Mutating an antibody Fv against a Planctomycetota four-helix bundle protein

The target was a four-helix bundle protein from a Planctomycetota bacterium, or possibly one domain of it: MRFEELRVWQEARKLVRDVHVALKHLRNDAGLGDQMRRAAISVVSNIAEGNDRGTSREFRQFLIIARGSCGELRAQLYVASDLGYLDEGRFTELTTQASVLSKMLSAFIASLTKQ

The starting Fv was: VH: EVQLQQSGAELVKPGSSVKISCKTSGDDILFLAINWVKQSHGKSLEWIGNIEVYNGETRYNQKFKGKATLTVDKSSSTAYIQLNSLTSEDSAVYYCARYNLLGPSINDIYLDYWGQGTTLTVSS VL: DIVMTQSPASLSASVGDTVTITCRASEFISNYLTWYQQKQGGSPQLLVYAASNLADAVPSRFSGSGSGTQFSLKINRLQPEDFGTYYCQHGYSYPLAFGGGTKLEIK

Structure prediction before any mutation:
Amino acid sequence: MRFEELRVWQEARKLVRDVHVALKHLRNDAGLGDQMRRAAISVVSNIAEGNDRGTSREFRQFLIIARGSCGELRAQLYVASDLGYLDEGRFTELTTQASVLSKMLSAFIASLTKQ
Amino acid sequence: EVQLQQSGAELVKPGSSVKISCKTSGDDILFLAINWVKQSHGKSLEWIGNIEVYNGETRYNQKFKGKATLTVDKSSSTAYIQLNSLTSEDSAVYYCARYNLLGPSINDIYLDYWGQGTTLTVSS
Amino acid sequence: DIVMTQSPASLSASVGDTVTITCRASEFISNYLTWYQQKQGGSPQLLVYAASNLADAVPSRFSGSGSGTQFSLKINRLQPEDFGTYYCQHGYSYPLAFGGGTKLEIK
Repeated sequence: MRFEELRVWQEARKLVRDVHVALKHLRNDAGLGDQMRRAAISVVSNIAEGNDRGTSREFRQFLIIARGSCGELRAQLYVASDLGYLDEGRFTELTTQASVLSKMLSAFIASLTKQ
Repeated sequence: EVQLQQSGAELVKPGSSVKISCKTSGDDILFLAINWVKQSHGKSLEWIGNIEVYNGETRYNQKFKGKATLTVDKSSSTAYIQLNSLTSEDSAVYYCARYNLLGPSINDIYLDYWGQGTTLTVSS
Repeated sequence: DIVMTQSPASLSASVGDTVTITCRASEFISNYLTWYQQKQGGSPQLLVYAASNLADAVPSRFSGSGSGTQFSLKINRLQPEDFGTYYCQHGYSYPLAFGGGTKLEIK
């Protein structure tokens, strides 16, 4: 299966876009925005790499890393909200996206464990 | 236990609107796409559209654009279809059915559980 | 849009018979074909997904096969509870579409 056909990859791709849009005008943030963008990109990148490694065992390992990066981003969203960098609406939207993606990654990891 | 419970039968006049509800239980609605299907004359099935709950995105069969509006209330785990400008051709049984978004592929869309159906009769 | 052509439209059979229902897609759909069973007075229920995977609690006398554009559902040793209407559905892309149905009646 090509990684473009994976729901988790499509959702991770959308999360990167939505994080970028939400942080577009952020200034003087001690590098938090850059860390958040890197965490989002790491999710996309690890899903694609794991898929293209060709074994279920390697794919699962990369999905676990992707889920870790998704959790890192979700934690950073709370920090960004606490510091006033995100309004409540955007915070809620992005944390819901990250939580949904983390659950989708967990379900996919579980399906590969049984193989 | 997974269940989709639909609102009761509707008898309405032409030109009116109706709103049919679909309450889900068992699984978190957030990870569902709620689909609506029309069954005319007890045989043909037509996909109307769906709503992905976690992002609110809707998709419509072009045949039903302008006829149907899909919404969801996450707090009550209830999806809705509103049908407007009703005619006798809208008389049918309407089903809600769920697609589980926790599956891996964007191309493997199947409806694992269905509501009991809601009969709509449009008559003068 | 992908059109699903289902045949036959109706079928009479006796308990114990083996029957086969076919479904053809107008375009390639890989193995993303689903079969539903609708008993009289009920709603459709999932029977087979991804062409050949039986849904939970579906008896092994049901089997699905096919890929690409040609698909079939086979029912061995037909039982009284198997009579009703069967629908195929593709889930390859939007819009989703159903076959016209096959009504399986007792002879």

The site combined the target's N-terminal stretch, Met1 to Lys14, with a helical face from Thr96 to Ser111. Below, antibody residues carry HC (heavy chain) or LC (light chain), unprefixed residues are the target's, and numbering is sequential along each chain. All structures and binding effects were computed, not measured.

As a variant of the starting design, the first incumbent, HC p.Tyr99Thr/p.Leu102Ala/p.Ser105Ile was a far weaker predicted binder. HC Tyr99 had hydrogen-bonded to Arg7, HC Leu102 had covered Met104 and Ala107, and HC Ser105 had touched Met1 and Arg7. The mutant could not be placed reliably, so lost contacts were only a plausible cause.

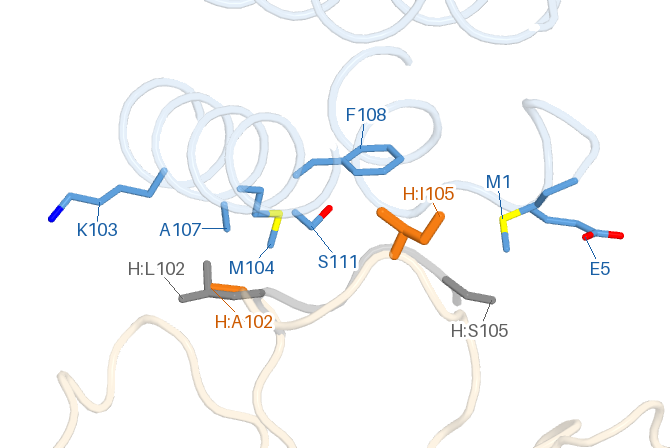
HC p.Leu102Ala/p.Ser105Ile overlaid on the earlier pose near Met1, Met104 and Ala107, with old side chains gray, new ones orange and target residues blue. These views use one predicted model apiece and draw its polar contacts as dashes; the text goes by what most predictions agree on, which may be fewer bonds.

The next change was HC p.Leu101Gln/p.Gly103Gln/p.Ile106Val, and the predicted outcome was a steep decline. HC Leu101 had rested against Arg7, which HC Gly103 only grazed, and HC Ile106 against Glu5, Arg7 and Gln10. No dependable pose emerged, but the fit around Arg7 may have suffered.

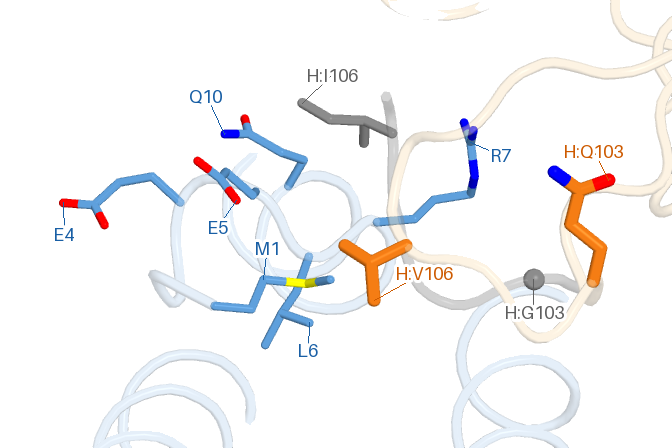
HC p.Gly103Gln/p.Ile106Val overlaid on the earlier pose near Glu5, Arg7 and Gln10.

Against the incumbent, HC p.Asn55Thr/p.Leu101Gln/p.Pro104Thr was computed to be far worse. HC Asn55 had scarcely reached Lys14, while HC Pro104 had lain against Phe108. Making two nonpolar CDR-H3 residues polar was a possible cause, although the mutant's placement was uncertain.

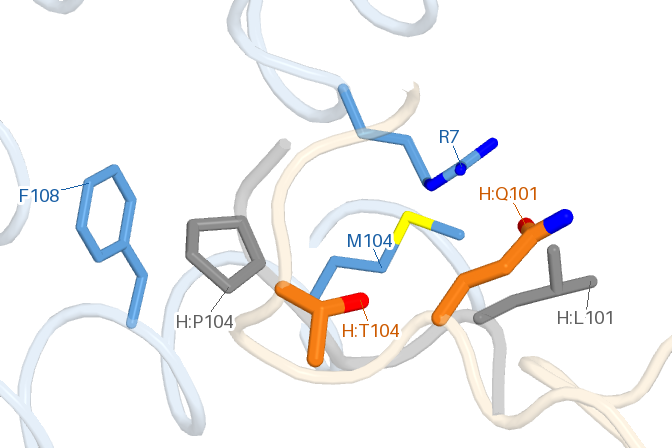
HC p.Leu101Gln/p.Pro104Thr overlaid on the earlier pose near Arg7, Met104 and Phe108.

With HC p.Tyr54Phe/p.Pro104Ile and LC p.Tyr32Trp, the modelled association improved, making this the incumbent. HC Tyr54 had hydrogen-bonded to Glu11 and touched Val100 and Met104; without the hydroxyl, the ring settled against Thr96, Gln97 and Val100. HC Ile104 kept proline's Phe108 contact and main-chain bond with Arg7. LC Trp32 reached Met1, where tyrosine had lacked a steady partner. Better nonpolar packing presumably outweighed HC Arg59 coming near the equally positive Lys14.

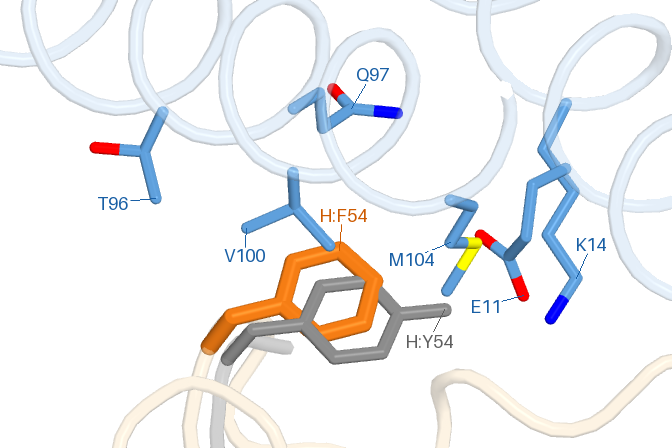
HC p.Tyr54Phe with Glu11, Thr96, Gln97 and Val100.

As a variant of this new incumbent, HC p.Phe54Tyr/p.Asn107Leu was predicted to bind far more weakly. The restored tyrosine regained its Glu11 bond but left Thr96 and Gln97. HC Leu107 pressed a greasy side chain against charged Glu5, which asparagine had only brushed. Either mutation could have been responsible.

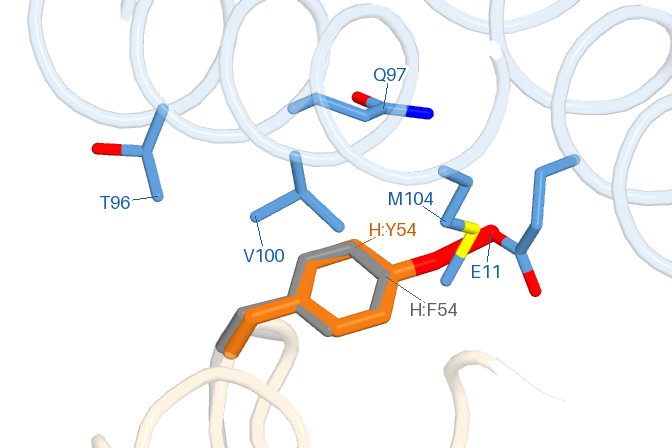
HC p.Phe54Tyr with Glu11, Thr96, Gln97 and Val100.

Introducing HC p.Glu52Tyr/p.Tyr99Gln/p.Gly103Trp brought a large predicted decline. Removing HC Glu52 from beside Glu11 should have eased repulsion, but the mutant also replaced the tyrosine holding Arg7 and put a bulky ring at a loop glycine. It had no trustworthy pose to distinguish these effects.

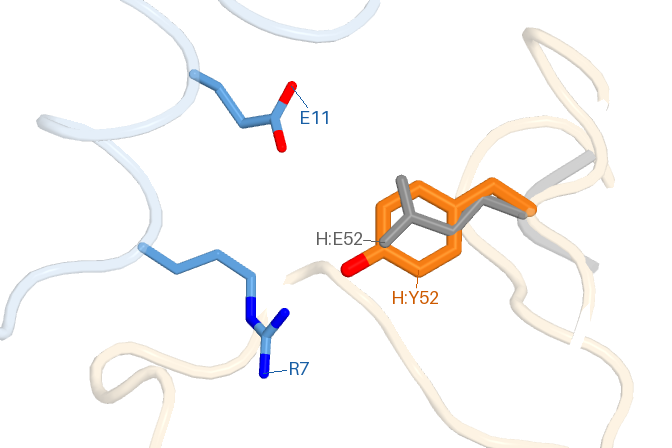
HC p.Glu52Tyr with Arg7 and Glu11.

Compared with the incumbent, HC p.Leu30Ile/p.Phe31Trp/p.Ile106Leu came out far worse in the prediction. HC Leu30 and HC Phe31 had shared Val100, the latter also touching Lys103, and HC Ile106 had paired its backbone with Glu5. All three stayed hydrophobic, suggesting that shape mattered, though the new contacts were unresolved.

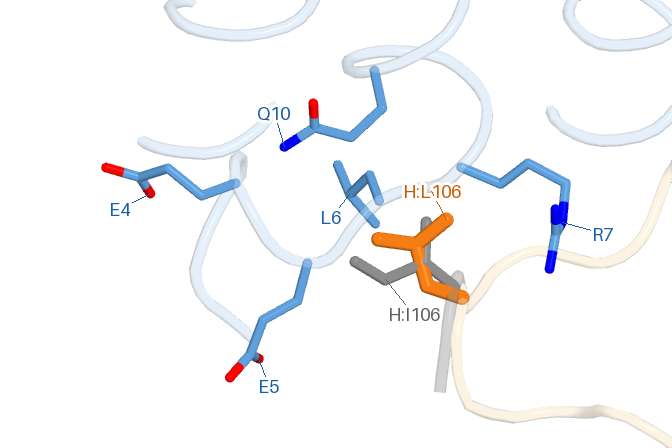
HC p.Ile106Leu with Glu5, Arg7 and Gln10.

With HC p.Glu52Asn/p.Glu57Trp, predicted association deteriorated sharply. HC Glu57 had formed a salt bridge with Lys14, which tryptophan cannot do. That loss may have exceeded any relief near Glu11, but no reliable complex was available to check.

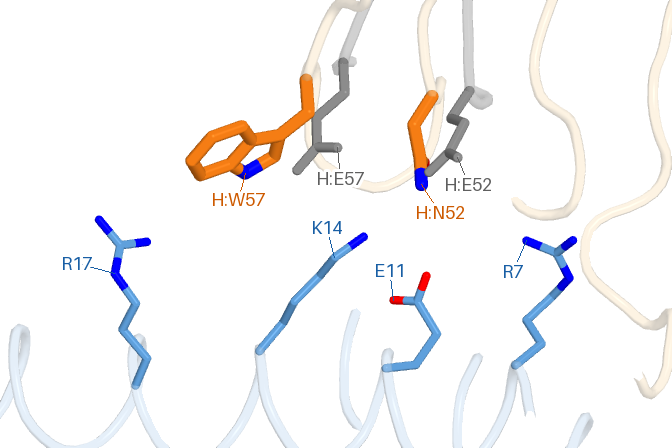
HC p.Glu52Asn/p.Glu57Trp with Glu11 and Lys14.

The mutant combining HC p.Gly103Glu and LC p.Trp32Phe was a weaker predicted binder than the incumbent. Despite its complementary charge, HC Glu103 only skimmed Arg7, as glycine had. The smaller LC Phe32 lost steady contact with Met1, suggesting, like the original tyrosine, that reaching it took tryptophan's larger ring.

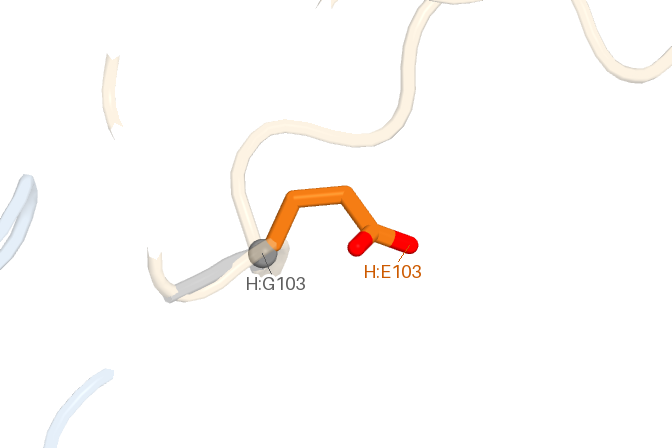
HC p.Gly103Glu, with no target residue close enough to draw.

Another change, HC p.Gly103Ser/p.Ile104Leu, led to a decline in computed binding. HC Ser103 gained a hydrogen bond to Arg7, and HC Leu104 kept both the Arg7 backbone bond and the Phe108 contact. The contacts did not explain this result.

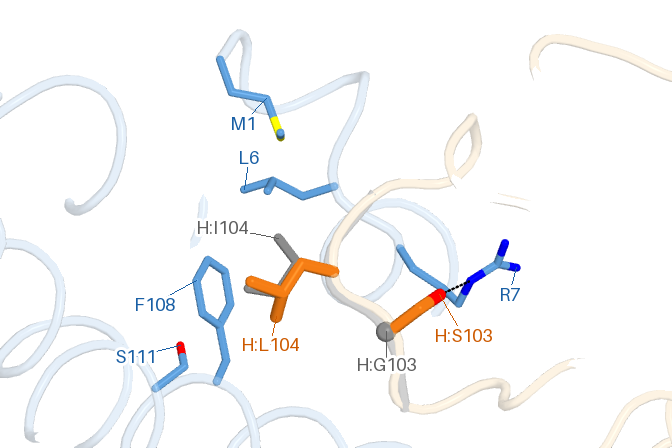
HC p.Gly103Ser/p.Ile104Leu with Arg7 and Phe108.

Set against the incumbent, HC p.Glu57Gln/p.Ile106Asn/p.Asn107Ala was predicted to be worse. HC Gln57 reduced the Lys14 salt bridge to a hydrogen bond. HC Asn106 abandoned Glu5, Arg7 and Gln10 for Phe108, HC Ala107 took over Met1 from HC Ser105, and HC Ile104 lost its hold on Arg7 and Phe108. The loop had apparently slipped out of register.

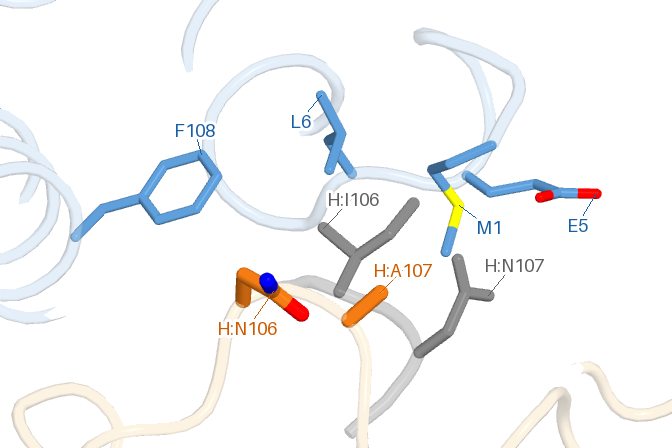
HC p.Ile106Asn/p.Asn107Ala near Met1, Glu5 and Phe108, with the old binder overlaid on the new pose.

With HC p.Glu52Asp/p.Leu101Trp/p.Ser105Met, modelled association deteriorated greatly. HC Asp52 retained the negative charge that had sat near Glu11, while larger side chains replaced HC Leu101, lightly touching Arg7 and Met104, and HC Ser105, beside Met1. Without a credible pose, the cause remained open.

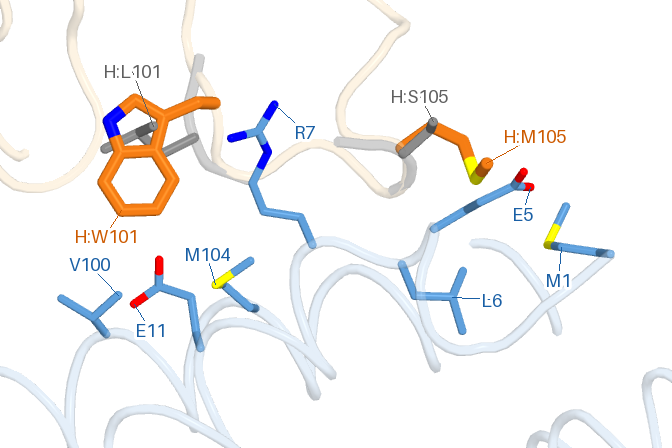
HC p.Leu101Trp/p.Ser105Met with Met1, Arg7 and Met104.

As a variant of the incumbent, HC p.Phe31Met/p.Ser105Tyr was a stronger predicted binder, and replaced it. Where serine had touched only Met1, HC Tyr105 covered Met1 and Leu6 and made a backbone hydrogen bond to Arg7. HC Met31 kept the contacts with Val100 and Lys103. Elsewhere, HC Asp28 gained a salt bridge with Lys103, HC Phe54 reached Glu11 and HC Leu102 regained Ala107, while HC Leu30 left Val100. Broader coverage of the nonpolar N-terminus plausibly helped, but neither mutation was tried alone.

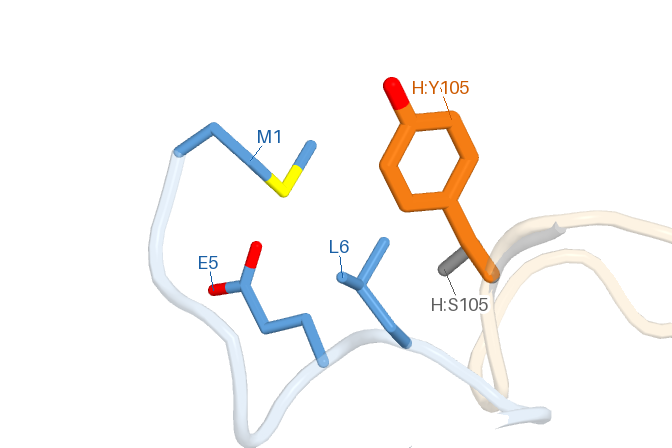
HC p.Ser105Tyr with Met1, Glu5 and Leu6.

That incumbent then received HC p.Met31Phe/p.Leu102Ala/p.Tyr105Ser, and predicted binding fell steeply. HC Phe31 still touched Val100 and Lys103, but HC Ser105 lost Leu6 and the Arg7 bond, and the short HC Ala102 hardly reached Met104 or Ala107. HC Asp28 and HC Tyr99 also lost their partners, and a new salt bridge from HC Glu52 to Arg7 evidently did not compensate.

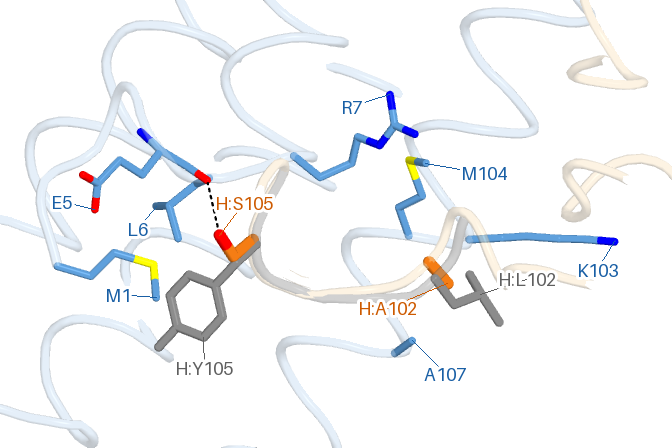
HC p.Leu102Ala/p.Tyr105Ser with Met1, Leu6, Met104 and Ala107.

Relative to the incumbent, HC p.Phe54Leu/p.Tyr99Pro/p.Tyr105Phe was computed to be far worse. HC Phe105 preserved tyrosine's contacts, which pointed to the other mutations. HC Pro99 lost Arg7, and HC Leu54 touched Glu93 and Thr96 while giving up Glu11, Gln97 and Val100. The salt bridge from HC Glu57 to Lys14 also disappeared.

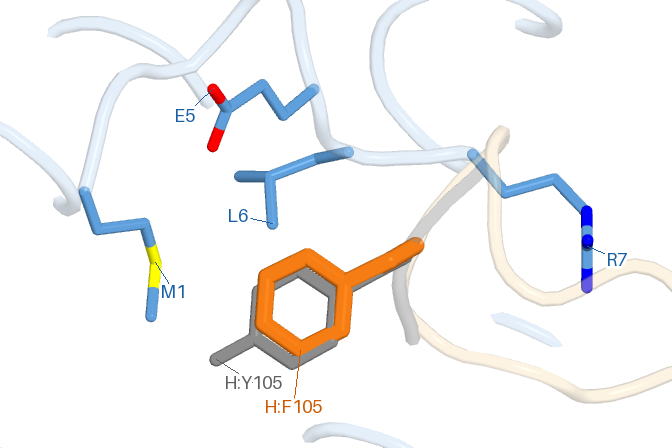
HC p.Tyr105Phe with Met1, Leu6 and Arg7.

With HC p.Glu52Tyr/p.Tyr99Val/p.Leu101Trp, predicted association deteriorated severely. HC Trp101 lay more fully against Arg7 and Met104 than leucine had, and HC Asn100 and HC Asp108 gained backbone hydrogen bonds to Arg7. However, HC Tyr52 found no steady partner, HC Phe54 left Thr96, and HC Val99 only grazed Arg7. Losing the ring and hydroxyl of HC Tyr99 may have outweighed the gains.

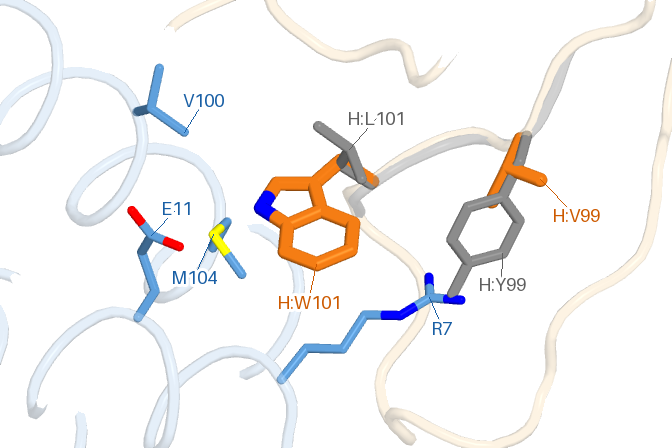
HC p.Tyr99Val/p.Leu101Trp with Arg7, Glu11 and Met104.

The best design overall carried HC p.Phe31Met/p.Tyr54Phe/p.Pro104Ile/p.Ser105Tyr and LC p.Tyr32Trp. It was predicted to bind far better than the start, with a confidently modelled interface.

Its sequence was: VH: EVQLQQSGAELVKPGSSVKISCKTSGDDILMLAINWVKQSHGKSLEWIGNIEVFNGETRYNQKFKGKATLTVDKSSSTAYIQLNSLTSEDSAVYYCARYNLLGIYINDIYLDYWGQGTTLTVSS VL: DIVMTQSPASLSASVGDTVTITCRASEFISNWLTWYQQKQGGSPQLLVYAASNLADAVPSRFSGSGSGTQFSLKINRLQPEDFGTYYCQHGYSYPLAFGGGTKLEIK

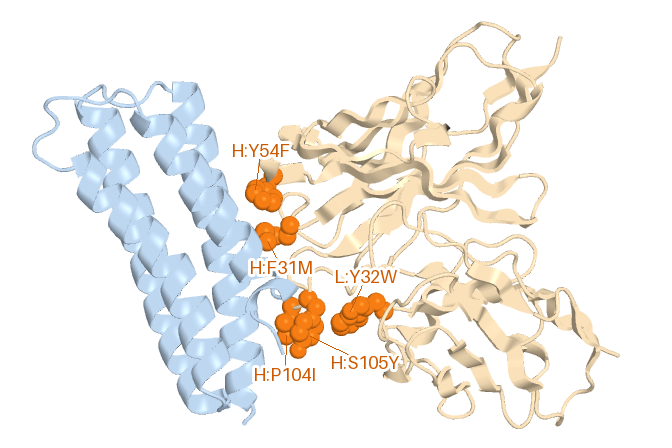
The final complex, with the target pale blue, the binder pale orange and side chains that differ from the start as orange spheres.

The predictions favored a CDR-H3 held against Arg7 and Glu5 by the backbones of HC Ile104 and HC Ile106, with nonpolar surface around those bonds. That meant HC Leu102 on Met104 and Ala107, HC Ile104 on Phe108, and an aromatic ring at HC 105 over Met1 and Leu6, while HC Tyr99 supplied both packing and a hydrogen bond to Arg7. Outside that loop, the favored design had HC Phe54 and HC Met31 near Val100, tryptophan at LC 32, and the acidic HC Asp28 and HC Glu57 opposite Lys103 and Lys14.

The predictions disfavored every mutant that replaced HC Tyr99, HC Leu101, HC Gly103 or HC Ile106, shortened HC Leu102, or neutralized HC Glu57. Because mutations always came in groups, these preferences were inferences, and a new hydrogen bond or salt bridge was no guarantee of better predicted binding.